# Mutations in a helical minibinder against a Chloroflexota glycosyltransferase

The site on this target, a family 1 glycosyltransferase from Chloroflexota, posed a problem of mixed chemistry. Exposed leucine, isoleucine, methionine and valine side chains lay among charged residues, most of them basic. A binder had to cover nonpolar surface while accommodating groups that are costly to remove from water.

Target sequence: MEMIKVNVLTEYKSPNSAAFNLPLISYKHDLKDVGIDIKIIYKISSDIFNCDVLFINSKFFRKDWGEDGAEVFSFLNQAKSKTNYVAWFDITDSTGTCQFQVLPYVDKYYKSQLLKDRNLYTQKMYGSRIYTDYYYKSNSVTDEEPLYSDIDFNIEYLDKLRVSWNSGLGHYSQSLIGDMRKNVYRNSGRMLSMEIPHSWVSPNLDREIDFSARFGISYKRQTVRYQREQIKKLIPEISGLSKLTRKKYFSELSKSKLMIAPFGFGEITLREFEGFISGCLILKPNMQHIETWPNFYLSNKTIIEHEWDLSDFIEKLENCYTEYSDYLDVARNGQNVYKKYVNPLTGAELFVERIVAILSDIKDGISAED

Starting binder, 72 residues: SDAKKLVKSLFKSMKRFQDYVKEEGDVEPKEFREFLELILEIIDELIKEVKKTGNGEEVFEFFKDELEKFLN

Structure prediction before any mutation:
Amino acid sequence: MEMIKVNVLTEYKSPNSAAFNLPLISYKHDLKDVGIDIKIIYKISSDIFNCDVLFINSKFFRKDWGEDGAEVFSFLNQAKSKTNYVAWFDITDSTGTCQFQVLPYVDKYYKSQLLKDRNLYTQKMYGSRIYTDYYYKSNSVTDEEPLYSDIDFNIEYLDKLRVSWNSGLGHYSQSLIGDMRKNVYRNSGRMLSMEIPHSWVSPNLDREIDFSARFGISYKRQTVRYQREQIKKLIPEISGLSKLTRKKYFSELSKSKLMIAPFGFGEITLREFEGFISGCLILKPNMQHIETWPNFYLSNKTIIEHEWDLSDFIEKLENCYTEYSDYLDVARNGQNVYKKYVNPLTGAELFVERIVAILSDIKDGISAED
Amino acid sequence: SDAKKLVKSLFKSMKRFQDYVKEEGDVEPKEFREFLELILEIIDELIKEVKKTGNGEEVFEFFKDELEKFLN
Repeated sequence: MEMIKVNVLTEYKSPNSAAFNLPLISYKHDLKDVGIDIKIIYKISSDIFNCDVLFINSKFFRKDWGEDGAEVFSFLNQAKSKTNYVAWFDITDSTGTCQFQVLPYVDKYYKSQLLKDRNLYTQKMYGSRIYTDYYYKSNSVTDEEPLYSDIDFNIEYLDKLRVSWNSGLGHYSQSLIGDMRKNVYRNSGRMLSMEIPHSWVSPNLDREIDFSARFGISYKRQTVRYQREQIKKLIPEISGLSKLTRKKYFSELSKSKLMIAPFGFGEITLREFEGFISGCLILKPNMQHIETWPNFYLSNKTIIEHEWDLSDFIEKLENCYTEYSDYLDVARNGQNVYKKYVNPLTGAELFVERIVAILSDIKDGISAED
Repeated sequence: SDAKKLVKSLFKSMKRFQDYVKEEGDVEPKEFREFLELILEIIDELIKEVKKTGNGEEVFEFFKDELEKFLN
């Protein structure tokens, strides 16, 4: 059997990179069984281009954009000339934070979540994110050091944009020890045994806490912080000076009817996955603008959505906990979908299928021999 | 070095577990066993790295220094 060699240039220190790397490392043997040989590489060496396909994690170069990115573009030029196929994996937090300056150098540009309407990338957005731009325009919220999305790119390269995979496939933590394993990886580069969610709490009618709202508001950018601040103003006083230990936090979630899961630096956050594990109904701002795989965000099927202006927030919140029996199936559906994708058997099969599809798509974009 | 990073990770894990015990007041036997299994996994990786690099004396001296810091 002819093996497809994939070198993955990546790093392990950021949470997003750890989440990105986790399924690649965990399912390495499953991938090899179908003819895909993954090599995880943390440093550029002479062997980096010895592969059929090169995957590049955007965070590897996160500190190298000085001097107009000369070092990054020098590397990409070498990759383009020495490697058959090059794919960039943008693993930043939001649909709007991008590195589109790399588009001329790569065969495909993968992102964990994309704007469904790719044409929106041609619009200059305050704070780079569609929701920060929304609050800037609708509520006059500004940042001290404003940033705008970069629209100086060839629109034809938007055809290179593809979805990679949702960070929820590796962005979960349920226990102290499991979190410590991830921290060992992030500190040392050595991934220990895989931790999977193992203490699923079924949604049930005996939950005594109406909702959990343990999200923080400590963002420097006002346009990122604004949604969370406004939500906290609408909710009865939430005393946030006392921290919950991880054990107490998950105990609270297991007794909570719903979890409020607002946006952070991105639309997808760790909170909703903690909620799915704990059997909570998820109340989240409208997600209809995003494309991601797996899509855990099906309105009124796996989550309940509220509008970004919060005009329906109190009504949605109160209906969810006062009429909770009507929402129990939504909580169950959300948990079941997430469980399927992180289950070590079904999740492995689905992830292998995803990588096969990605590799096929990269080749289709370049193959002109037929 | 990768070996020293593993030593630091071991003691960070011990400190974090110690703090957890102080906060909770007790620990279930299963939690303690899982912690010891984590420590064993780190030690196994440390042994592999020392065998690869051959710098065992330097790494053990570093280990002793970190242990003394942990005890104080």

All structures and outcomes here came from a predictive model rather than from measurement, so real binding may differ.

The starting design met the target with two helices. Binder residues Phe17, Phe35 and Leu38 covered the patch around target Ile177 and Met180, and salt bridges formed around it. Each variant was made from the best design so far, called the template, and compared with it.

## 1. Aspartate 2 to valine

Mutating aspartate 2 to valine, at the start of helix 1, was predicted to be beneficial. The aspartate had formed a salt bridge with target Arg190, whereas valine rested against that arginine. Binder Glu45 gained packing with target Arg190 and Leu192, and target Lys247 paired with binder Glu28 while losing its packing with binder Tyr20.

The lost bridge may have been dispensable because binder Glu45 and Glu49 already offered the arginine negative charge. This variant became the template.

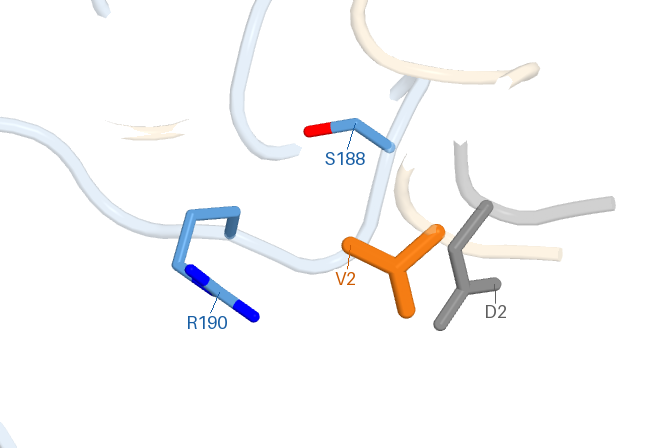
Aspartate 2 to valine beside target Ser188 and Arg190, with the old side chain in gray, the new one in orange and target residues in blue. In every panel, a dashed line is a polar contact in that particular model; the text goes by what most predictions agree on, which may be fewer bonds.

## 2. Serine 9 to proline and glutamate 24 to aspartate

Serine 9 to proline and glutamate 24 to aspartate, both in helix 1, together came out far behind in the prediction. Proline lay against target Val184 as serine had. The shorter Asp24 lost the hydrogen bond to target Thr245 and only grazed target Lys247, while binder Glu45 came away from target Leu192.

Proline lacks the backbone amide hydrogen that a helix relies on and may have strained helix 1, but neither mutation was tested alone. Both were discarded.

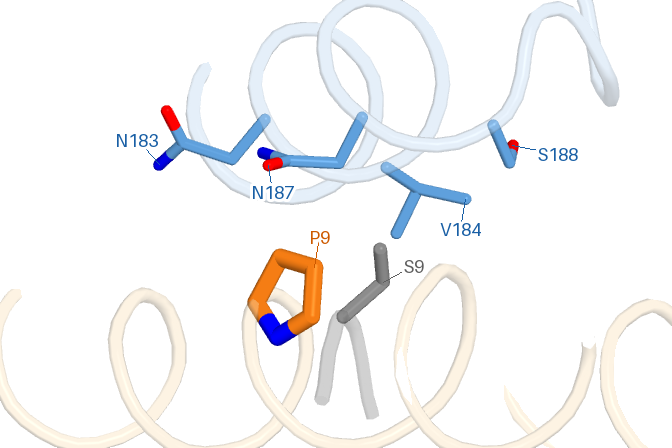
Serine 9 to proline, with target Asn183, Val184, Asn187 and Ser188.

## 3. Glutamate 34 to serine and leucine 38 to phenylalanine

With glutamate 34 to serine and leucine 38 to phenylalanine, both in helix 2, computed binding went up. Leu38 had contacted target Ile177, Met180 and Arg181, and phenylalanine kept these partners while extending to Val184 and Leu192. Position 34 stayed marginal, with serine brushing target Ile177 and Arg181. Binder Ile42 and Glu45 lost their packing against target Val184 and Leu192, respectively.

The broad aromatic ring plausibly covered the nonpolar patch more fully, although its contribution could not be separated from that of the serine. Both mutations were carried forward in the new template.

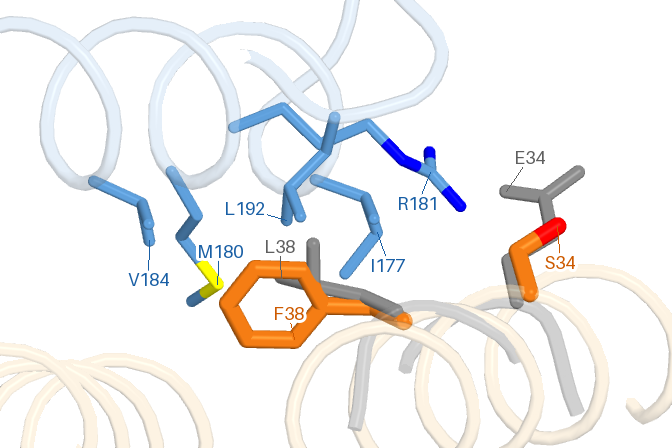
Leucine 38 to phenylalanine and glutamate 34 to serine, with target Ile177, Met180, Arg181, Val184 and Leu192.

## 4. Arginine 16 to phenylalanine

Changing arginine 16 to phenylalanine in helix 1 was predicted to be strongly damaging. The arginine had lain along target Leu176, Asp179 and Met180 and formed a salt bridge with Asp179. Phenylalanine kept the nonpolar partners but lost the aspartate.

New packing elsewhere, including binder Phe17 against target Leu176, apparently could not make up for the missing charge pair. The template kept Arg16.

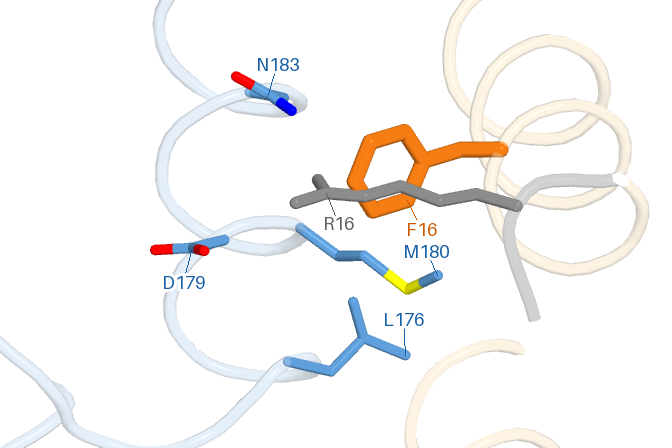
Arginine 16 to phenylalanine, with target Leu176, Asp179, Met180 and Asn183.

## 5. Arginine 16 to glutamine

The arginine 16 to glutamine variant was less likely to bind, by the model. Glutamine made only glancing contact with target Leu176, Met180 and Asn183, and the bridge to Asp179 disappeared. It is polar but shorter than arginine and uncharged, which suggested that polarity alone was insufficient here. The mutation was not retained.

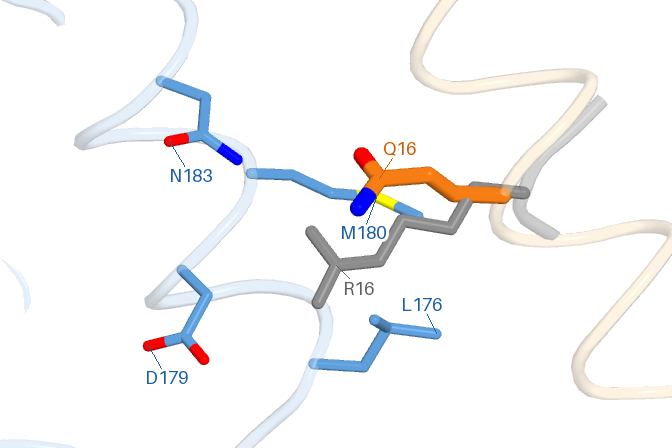
Arginine 16 to glutamine, near target Leu176, Asp179, Met180 and Asn183.

## 6. Glutamate 28 to aspartate

Shortening glutamate 28 to aspartate, in the loop between the interface helices, was predicted to be neutral. In this template Glu28 only skimmed target Lys247, and aspartate had no lasting contact with the target. Binder Ile42 regained packing against target Val184. There was probably little to lose at this loop position, and the template stayed unchanged.

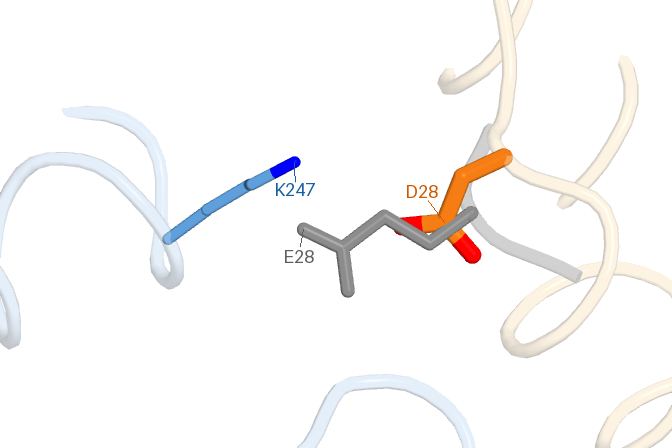
Glutamate 28 to aspartate, with target Lys247.

## 7. Glutamate 45 to aspartate

On mutation of glutamate 45 to aspartate in helix 2, computed binding went down. Aspartate preserved both the packing and the salt bridge with target Arg190 and added contact with target Leu192, so the contacts did not explain the decline. One possible cause was aspartate's lower tendency to form a helix. Glu45 was kept.

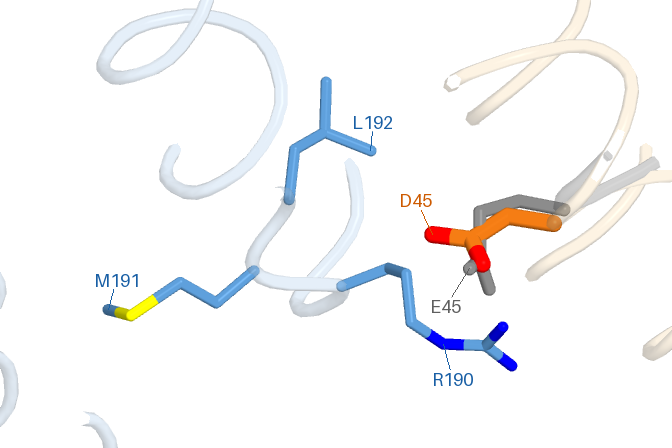
Glutamate 45 to aspartate, with target Arg190, Met191 and Leu192.

## 8. Tyrosine 20 to tryptophan

The helix 1 mutation tyrosine 20 to tryptophan came out behind in the prediction. Either ring leaned on target Leu176, so the larger indole found no new partner, and nearby binder Phe17 lost its packing against target Met180. The added bulk may have disturbed the neighboring fit. The variant was set aside.

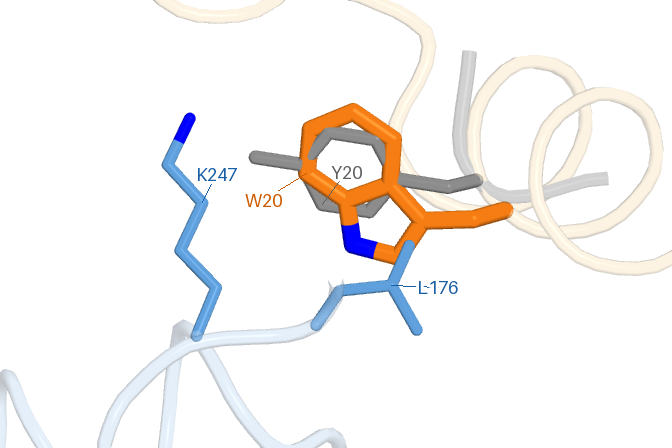
Tyrosine 20 to tryptophan, with target Leu176 and Lys247.

## 9. Lysine 5 to isoleucine and lysine 15 to arginine

Combining lysine 5 to isoleucine with lysine 15 to arginine, both in helix 1, was predicted to be tolerated, with no clear gain. Isoleucine kept the contact with target Ser188 and added Asn187, while neither residue at position 15 engaged the target steadily. Binder Phe17 lost its packing with target Met180, and binder Glu45 its salt bridge with target Arg190. Gains and losses may have offset each other, and neither mutation was adopted.

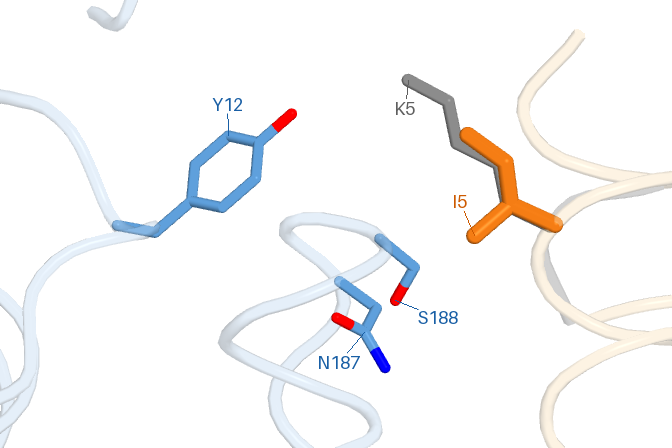
Lysine 5 to isoleucine, with target Tyr12, Asn187 and Ser188.

## 10. Valine 2 to alanine

Trimming valine 2 to alanine was predicted to be deleterious. In this template valine touched target Ser188 and Arg190 only lightly, and alanine retained just a faint contact with Arg190. Packing was also lost between binder Glu45 and that arginine, and between binder Phe17 and target Met180. Valine's branched, nonpolar side chain may have helped to seat this end of helix 1, and it stayed in the template.

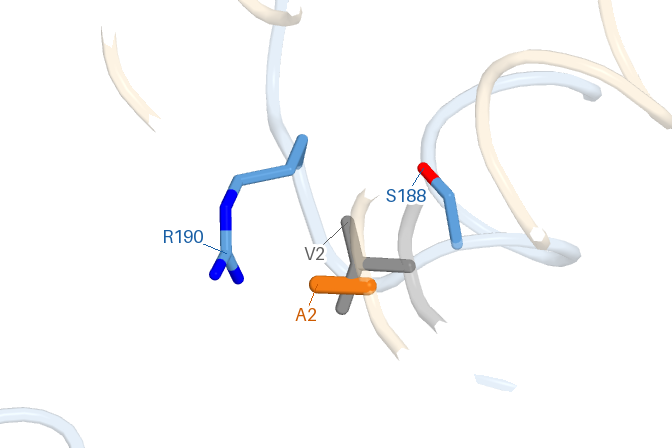
Valine 2 to alanine, with target Ser188 and Arg190.

## 11. Glutamate 41 to histidine

Mutating glutamate 41 to histidine in helix 2 made the design less likely to bind, by the model. Glutamate had formed a salt bridge with target Arg181, rested against Leu192 and hydrogen-bonded to both the backbone and the side chain of Ser193. Histidine kept only the Leu192 contact. Its mostly neutral ring presumably could not replace a carboxylate that paired with a charge and accepted hydrogen bonds at once. The template was retained.

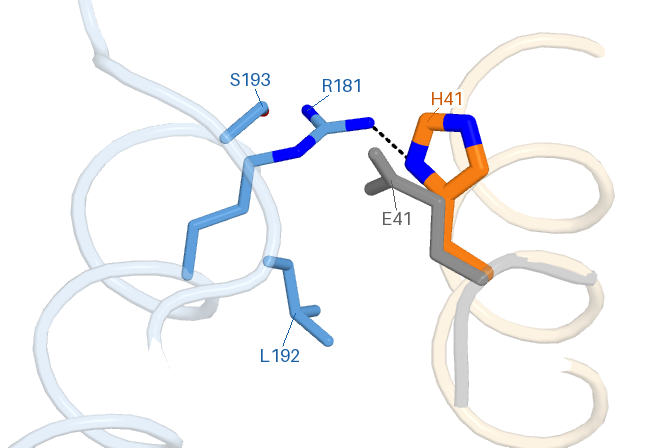
Glutamate 41 to histidine, with target Arg181, Leu192 and Ser193.

## 12. Arginine 16 to leucine and glutamate 41 to tryptophan

When arginine 16 to leucine was paired with glutamate 41 to tryptophan, computed binding fell sharply. Leucine scarcely reached target Leu176, Met180 and Asn183, while tryptophan lay against target Arg181, Val184 and Met191. The salt bridges to target Asp179 and Arg181 vanished along with the hydrogen bonds to Ser193, and binder Phe38 lost its packing with target Leu192.

Each helix had probably lost a polar anchor, though this variant could not apportion the cost. Neither mutation was carried forward.

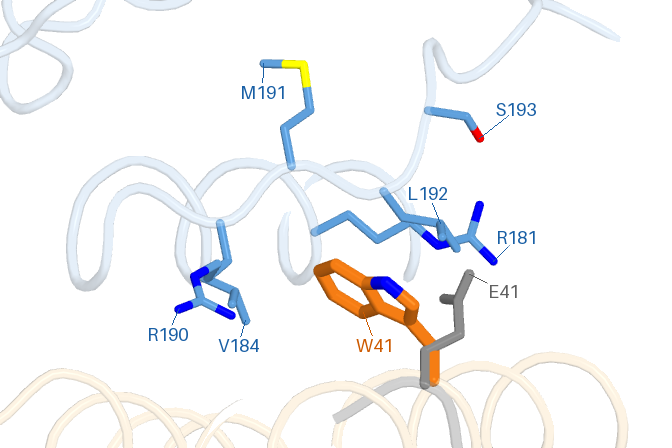
Glutamate 41 to tryptophan, with target Arg181, Val184, Met191, Leu192 and Ser193.

## 13. Arginine 16 to tyrosine

Arginine 16 to tyrosine left the design far behind the template in the prediction. Like phenylalanine, tyrosine contacted target Leu176 and Met180 without engaging Asp179. Its hydroxyl appeared to be no substitute for a positive charge. Both aromatic residues fared worse than glutamine, perhaps because a rigid ring was harder to accommodate beside the aspartate. Arg16 remained in place.

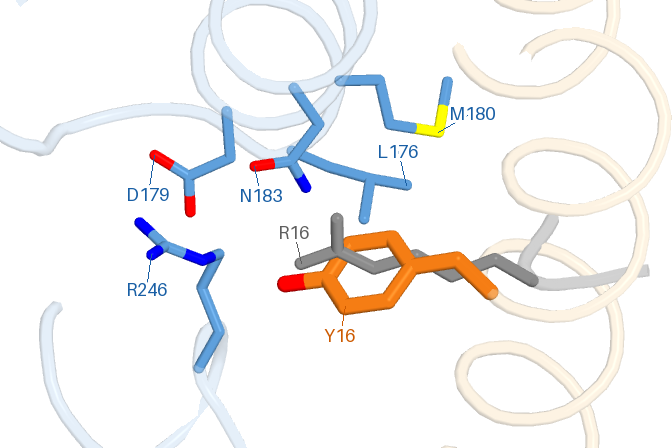
Arginine 16 to tyrosine, with target Leu176, Asp179, Met180, Asn183 and Arg246.

## 14. Glutamate 41 to tryptophan

On its own, glutamate 41 to tryptophan was predicted to be highly deleterious. The indole settled against target Val184 and Leu192, giving up the polar bonds to Arg181 and Ser193, and binder Phe38 again lost its packing with target Leu192. Tryptophan may have competed with Phe38 for that surface, which would account for a greater cost than histidine's. The mutation was rejected.

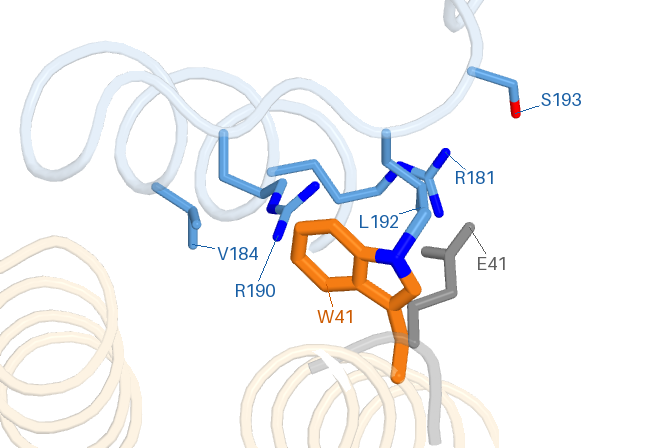
Glutamate 41 to tryptophan, near target Arg181, Val184, Arg190, Leu192 and Ser193.

## The best design and what the target favored

Variant 3 was the best overall, carrying aspartate 2 to valine, glutamate 34 to serine and leucine 38 to phenylalanine. It came out ahead of the starting design in the prediction, and its interface was modelled with confidence.

Final sequence: SVAKKLVKSLFKSMKRFQDYVKEEGDVEPKEFRSFLEFILEIIDELIKEVKKTGNGEEVFEFFKDELEKFLN

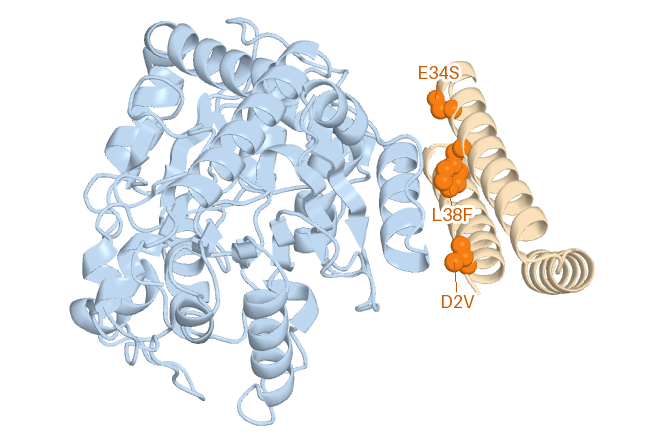
The final complex, with the target in pale blue, the binder in pale orange and the side chains that differ from the start as orange spheres.

The predictions favored a nonpolar center flanked by matched charges. Binder Phe17, Phe35 and Phe38 covered target Ile177 and Met180, with Phe38, introduced alongside Ser34, also reaching target Val184 and Leu192. On the flanks, the model preferred arginine at binder position 16, facing target Asp179, and glutamate at position 41, facing target Arg181 and Ser193. Toward the edges, it favored valine over aspartate or alanine at position 2, tyrosine over tryptophan at 20, and glutamate over aspartate at 45. The mutations tried at positions 5, 15 and 28 made little net difference.

Above all, the predictions argued against trading Arg16 or Glu41 for uncharged side chains, especially large hydrophobic ones. Proline within helix 1 also looked risky, although it was tested only together with a mutation that removed the hydrogen bond to target Thr245.